The binder covered a mostly helical face of a DUF86 domain-containing protein from the Parcubacteria group. Exposed leucines on this face lay between a largely acidic patch and a cluster of arginines and lysines.

Target sequence: MSPKTARILKTIDELENYLAKLTKSQKYSLADFKQDWHIYYSVERLLQLSIESIIEIGEMVIGLAKLKKPEIYRETFDILAEAGIINLTLALKLQRLTEFRNKLVHAYSTLPLERIYQIYTKDFECIPKFVSSIRKFLTSHNV

Starting minibinder, 74 residues in three helices: SSEDEEAIQKKIEKLLRQLLKNDDSGGGDDEEADKLLEELIDIVNNMSPDEQKRFVKVRRRLRREHYRRQQAQQ

Predicted starting complex, target first:
């Protein structure tokens, strides 16, 4: 196993740990988010960490596959989709998550918890789909 | 038909440009971004693999033009 492949798999393992915690949180309603700051703060942080891992994995896969480096980081998922590593619908949803993450890292902006809940409920399934797509690619690449 | 394909292509480019413009706005446009994305996904779900390849190339071209234009304005 190459050092690059090993690093990608380690980052996937970290992402899967975040996903396990997010999955436990899916039983909570918007009202639960409003009543318990532990719930919404934990989900917000887990989403941020998950999205950051997805971006890092995408960039590492571009390097591993020897694809042309993006001129702007927002091209990462388009490059993966063009190469057939992820499907186009998934690329579009992942790009949406990237814009959400950009808003989270602006120190002077606080997203309403309703927005966090919408992202979590609307786009959650794209995260495990990304993991599955990358694992399939790594298996095919190492044959 | 050819007219339907041309109309779909124009709609795709319009939606992509609208989404790029919305990304320049503040966080108050999240609902519009979600609506635009849902429309794009509906179109993409009906695309052939060849149509999807063309879509990605158009999206990358439009995104690069957009950010090049922003750099020129600064």
């Amino acid at each position: 196993m190459s050092p690059k492949t090993a690093r990608i798999l380690k980052t996937i393992d970290e992402l899967e740990n975040y996903l396990a915690k997010l999955t436990k949180s899916q039983k909570y309603s918007l009202a639960d988010f409003k009543q318990d700051w532990h719930i919404y703060y934990s989900v917000e942080r887990l989403l941020q960490l998950s999205i950051e891992s997805i971006i890092e994995i995408g960039e590492m896969v571009i390097g591993l596959a020897k694809l042309k480096k993006p001129e702007i980081y927002r091209e990462t998922f388009d490059i993966l989709a063009e190469a057939g590593i992820i499907n186009l619908t998934l690329a579009l949803k992942l790009q949406r998550l990237t814009e959400f993450r950009n808003k989270l890292v602006h120190a002077y902006s606080t997203l309403p918890l309703e927005r966090i809940y919408q992202i979590y409920t609307k786009d959650f399934e794209c995260i495990p789909k990304f993991v599955s797509s990358i694992r399939k690619f790594l298996t095919s690449h190492n044959v | 038909s050819s007219e339907d394909e041309e109309a779909i292509q124009k709609k795709i480019e319009k939606l992509l440009r609208q989404l790029l413009k919305n990304d320049d706005s503040g966080g108050g446009d999240d609902e519009e971004a979600d609506k635009l994305l849902e429309e794009l996904i509906d179109i993409v779900n009906n695309m052939s693999p060849d149509e999807q390849k063309r879509f990605v190339k158009v999206r990358r071209r439009l995104r690069r033009e957009h950010y090049r234009r922003q750099q020129a304005q600064q």

All structures described here, and all gains, losses and ties in binding, were computed rather than measured.

The first mutant carried E38R in helix 2, where E38 had formed a salt bridge with target K122. The change was expected to leave affinity about intact. R38 put a positive charge near that lysine at no evident cost, suggesting that the bridge contributed little. The starting design remained the current lead.

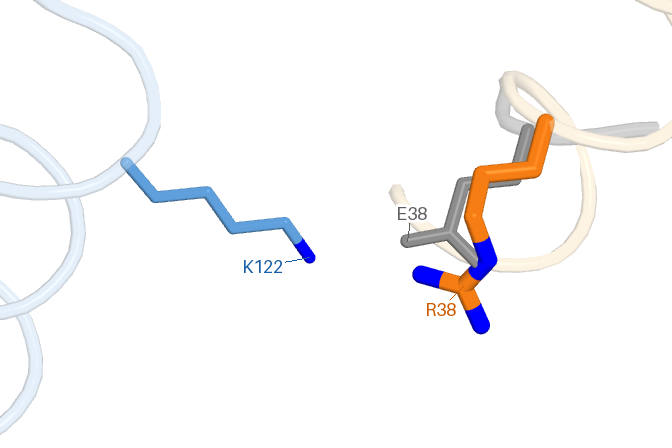
E38R beside target K122, with the old side chain in gray, the new one in orange and the target residue in blue. These views use one predicted model apiece and draw its polar contacts as dashes; the text follows the consensus of the predictions, so the two can differ.

In E38Q/L40W/Q52I, the replaced residues were that same glutamate, a helix 2 leucine without lasting target contact, and a helix 3 glutamine resting on target L88. Predicted binding went down. Q38 lost the salt bridge, W40 reached target L92, and I52 stayed on L88. These contacts did not reveal which change was responsible.

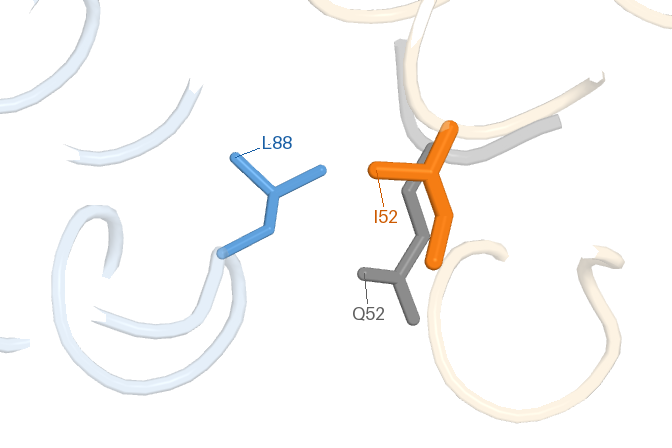
Q52I beside target L88.

R60V replaced a helix 3 arginine that paired with target E75 and E82 and lay against D78 and I79. The mutant was predicted to bind on par with the current lead. V60 kept only the contact with target D78, so the salt bridges appeared dispensable, perhaps because exposed charges are already well satisfied by water. The change was not kept.

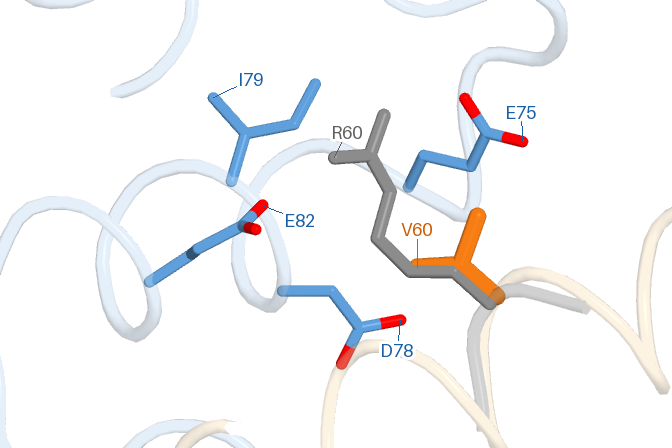
R60V with target E75, D78, I79 and E82.

V56I/Y67H altered helix 3, where V56 touched target D78, E82 and L88, while Y67 touched target I72 and hydrogen-bonded to R74. Modelled binding got better, and this mutant became the current lead. I56 added target A81 to the valine's contacts, and H67 retained only I72. The extra methyl group at 56 may have improved the fit, although neither change was tested alone.

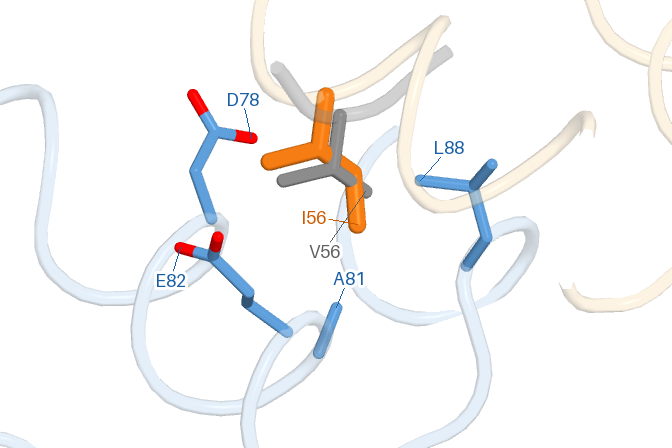
V56I with target D78, A81, E82 and L88.

D30S/F55Y involved two regions. D30, in helix 2, formed salt bridges with target R96, K103 and R115, and F55, in helix 3, covered target L88 and L92. The pair was predicted to render the binder far less potent. S30 kept a backbone hydrogen bond to R96 but lost the bridges, and Y55 lost L92. Either loss could have mattered, and a new bridge from binder D29 to target R115 evidently did not compensate.

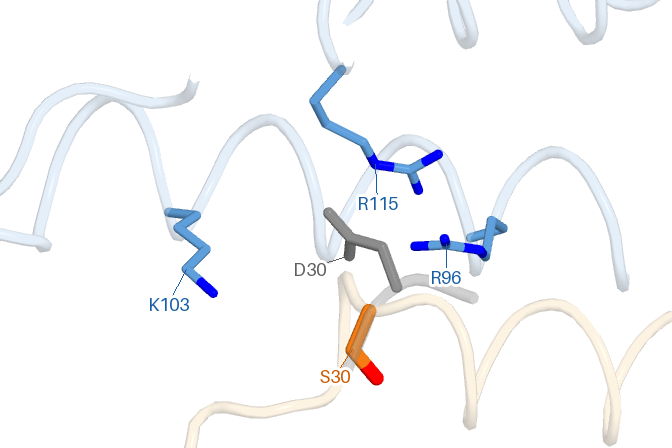
D30S with target R96, K103 and R115.

I41L exchanged a helix 2 isoleucine, lying against target T89 and K93, for its isomer. By the model's reckoning, the mutant bound about as well as the current lead, which was retained. L41 kept both contacts and added target L92, suggesting that either branching pattern fitted here.

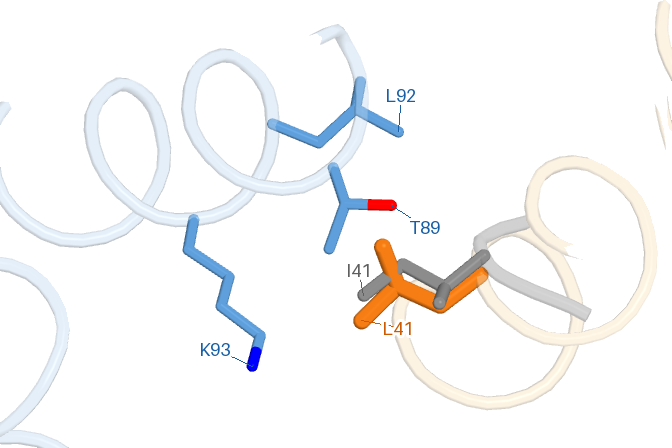
I41L with target T89, L92 and K93.

A33Y/Q52Y replaced A33 in helix 2, which only grazed target R96, and Q52, the neighbor of target L88. These changes were expected to lower affinity sharply. Each tyrosine met its predecessor's partner, but binder D30 lost its bonds to target R96, and binder D34 lost its bridge to target R115. A ring at 33 may have crowded this charged network, though Y52 could also have contributed.

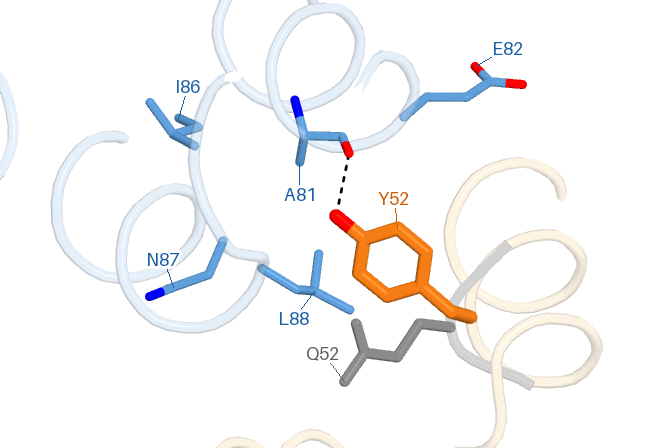
Q52Y with target A81, E82, I86, N87 and L88.

V44Y enlarged a helix 2 valine that sat against target L88. The computed call was that binding fell steeply. Y44 still touched L88, but binder Q52, F55 and I56 lost their contacts with target L88, L92 and D78, respectively. The ring was probably too large and held its neighbors off the surface.

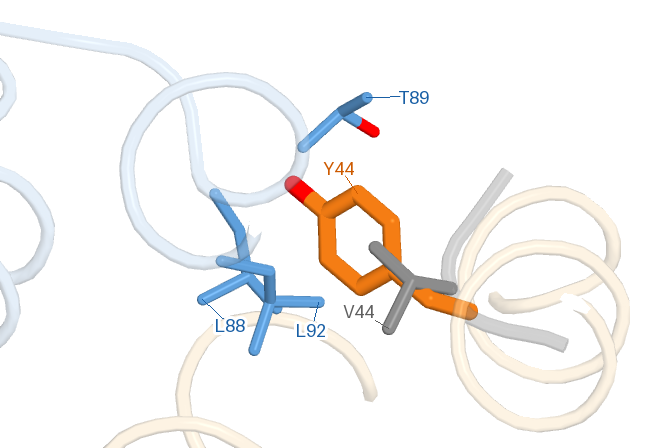
V44Y with target L88, T89 and L92.

G28D added an acidic side chain near the start of helix 2, where the glycine had brushed target K103. In the prediction, it was roughly level with the current lead and was not adopted. D28 found no stable partner, which suggested that merely placing an acid near the basic cluster was not enough.

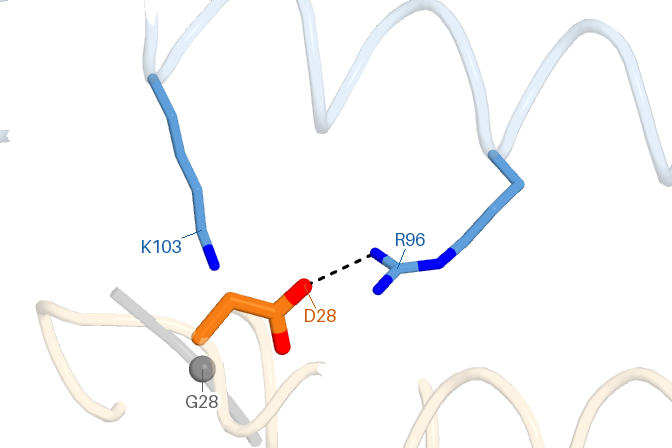
G28D with target R96 and K103.

V44E put a charge in place of the valine on target L88. Here, modelled binding got worse. E44 stayed against L88 and new polar contacts appeared elsewhere, but binder F55 again lost target L92. A carboxylate is costly to strip of water, which probably made it a poor neighbor for the leucine.

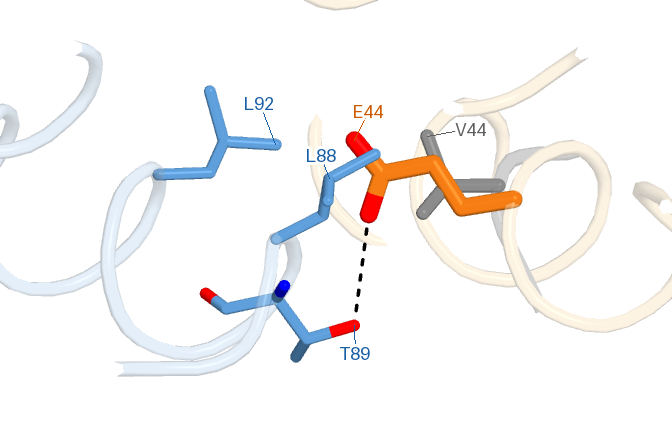
V44E with target L88, T89 and L92.

V44L/I56H/R60A changed that valine, the isoleucine lying across target D78, A81, E82 and L88, and the arginine paired with target E75 and E82. The combination was computed to make the binder much less potent. L44 and H56 kept their partners, with H56 adding hydrogen bonds, but A60 lost touch with the target. Binder Q52 came away from target L88 and F55 from L92, as with V44Y. Extra bulk at 44 was therefore a plausible cause, though not an isolated one.

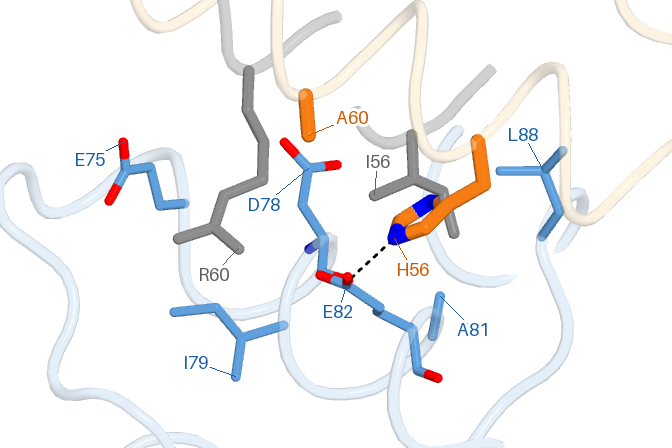
I56H/R60A with target E75, D78, I79, A81, E82 and L88.

G28A gave a methyl group to the glycine that skimmed target K103. The model judged this mutant about as good a binder as the current lead, and the glycine stayed. Like aspartate, alanine made no persistent contact, so position 28 seemed peripheral.

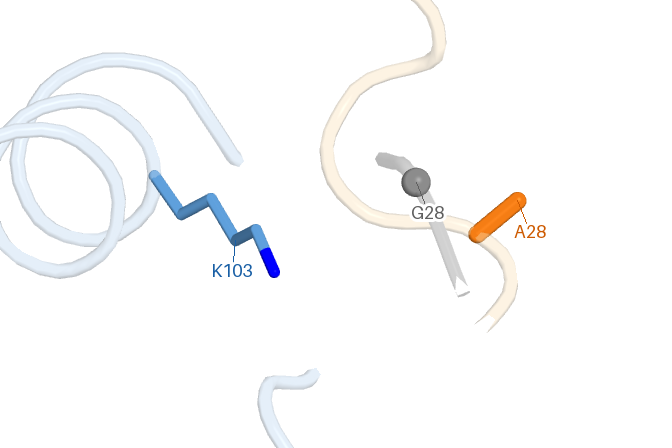
G28A beside target K103.

D30V/A33W/I56Y replaced the aspartate engaging the target's basic cluster, the alanine near target R96, and the isoleucine spanning target D78, A81, E82 and L88. Affinity was expected to drop greatly. W33 lay against target R96 and E99, but V30 formed no salt bridges, binder D34 lost its bridge to R96, and Y56 lost D78. Disruption of the charged network, also seen in earlier mutants at 30 and 33, was one likely contributor.

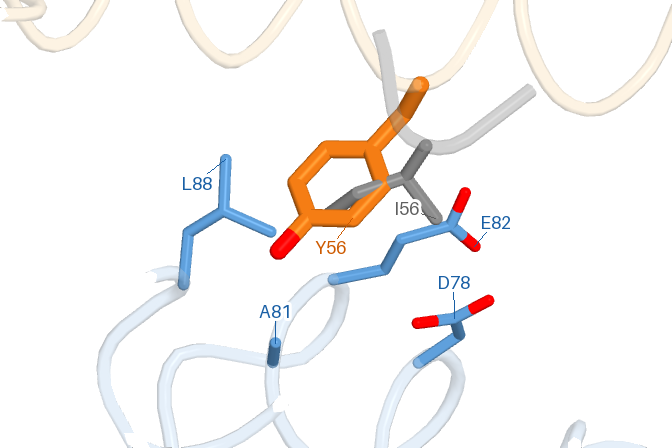
I56Y with target D78, A81, E82 and L88.

R59Y/R63M/R64F exchanged three helix 3 arginines for uncharged residues. R59 and R63 had paired with target D78, and R64 with target E71 and E75. Predicted binding was far down. Y59 still lay against target D78 and L92, but M63 and F64 made only glancing contact. Although R60 alone had seemed expendable, removing this much positive charge opposite the acidic patch was probably costly.

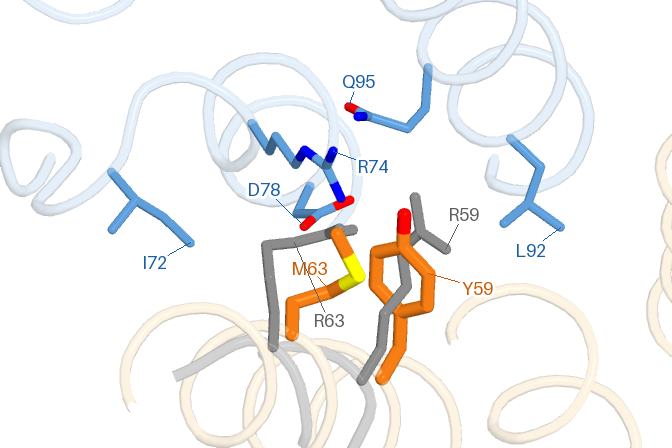
R59Y/R63M with target I72, R74, D78, L92 and Q95.

L19Y altered a helix 1 leucine that had no regular contact with the target. The mutant was predicted to be a better binder than the current lead and took its place. Y19 rested against target E99 and hydrogen-bonded to it. Tyrosine's greater reach and its hydroxyl, a good donor to a carboxylate, likely explained the gain.

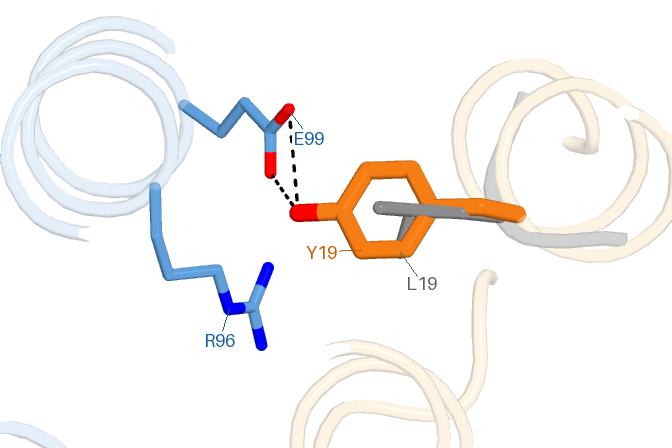
L19Y with target R96 and E99.

G26K/I41L changed a loop glycine with no settled target contact and the isoleucine on target T89 and K93. Computed binding stayed about where it was, and neither change was kept. K26 scarcely reached target K103, and L41 again added target L92, while binder N45 lost its hydrogen bond to target T89. These differences may have been minor or may have offset each other.

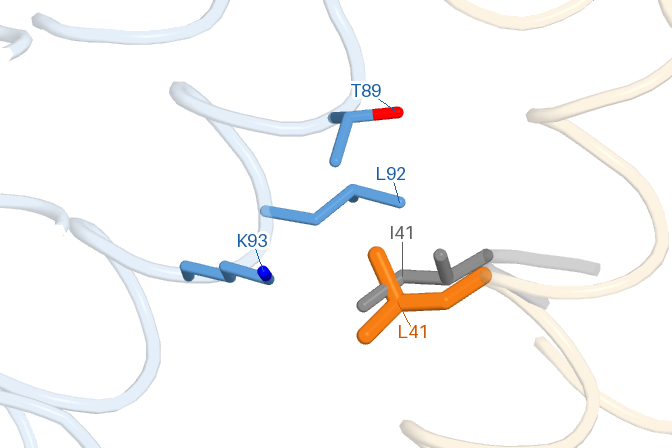
I41L, made alongside G26K, with target T89, L92 and K93.

D23K/R59K/R63D rearranged charges on helices 1 and 3. In the current lead, D23 paired with target R74 but sat near the like-charged E99. R59 and R63 both paired with target D78, and R63 also lay against target I72 and R74. The changes were predicted to make the binder more potent, and the mutant became the current lead. K23 lay along target R74 and E99 and made a backbone hydrogen bond to target K103, as did binder S25. K59 kept the D78 bridge and hydrogen-bonded to target Q95, while D63 took over the pairing with R74. The gains apparently outweighed binder D30's lost bonds to target R96 and the new like-charge approaches to target R74 and D78, but no single change could be credited.

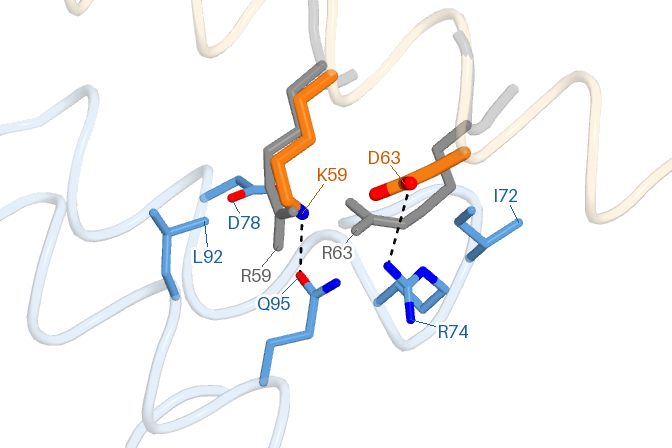
R59K/R63D with target I72, R74, D78, L92 and Q95.

The best design overall was thus L19Y/D23K/V56I/R59K/R63D/Y67H. It was predicted to bind far better than the starting design, and its interface was modelled with confidence.

Final sequence: SSEDEEAIQKKIEKLLRQYLKNKDSGGGDDEEADKLLEELIDIVNNMSPDEQKRFIKVKRRLDREHHRRQQAQQ

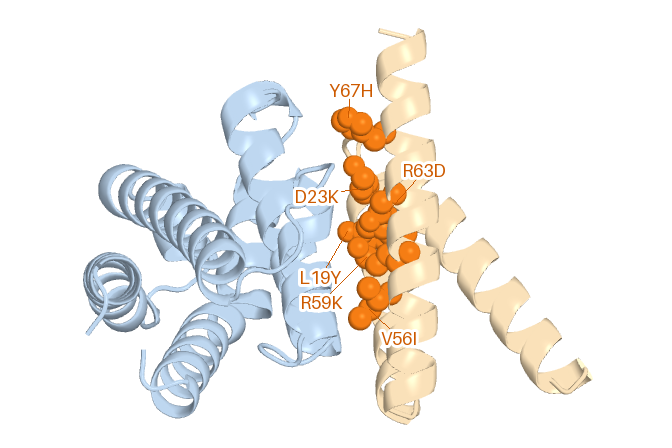
The final complex, with the target in pale blue, the binder in pale orange and the side chains that differ from the start as orange spheres.

At the center of the site, the predictions favored a close, largely nonpolar fit over target L88 and L92: a small valine at binder position 44, phenylalanine at 55, isoleucine at 56, and isoleucine or leucine at 41. Around it they favored complementary charges, with binder D30 and D34 facing target R96, K103 and R115, and basic residues at 59 and 64 facing target D78, E71 and E75. They also favored a tyrosine at 19 to reach target E99 and, as a set, binder K23, K59 and D63 around target R74. Binder positions 28, 38 and 60 tolerated the single changes tried.

The predictions disfavored a bulky or acidic residue at 44. They also disfavored combinations that removed the acid at 30, placed rings at 33 or 56, or stripped the charges from 59, 63 and 64 together. An added contact did not by itself improve predicted binding, especially when neighboring residues lost theirs.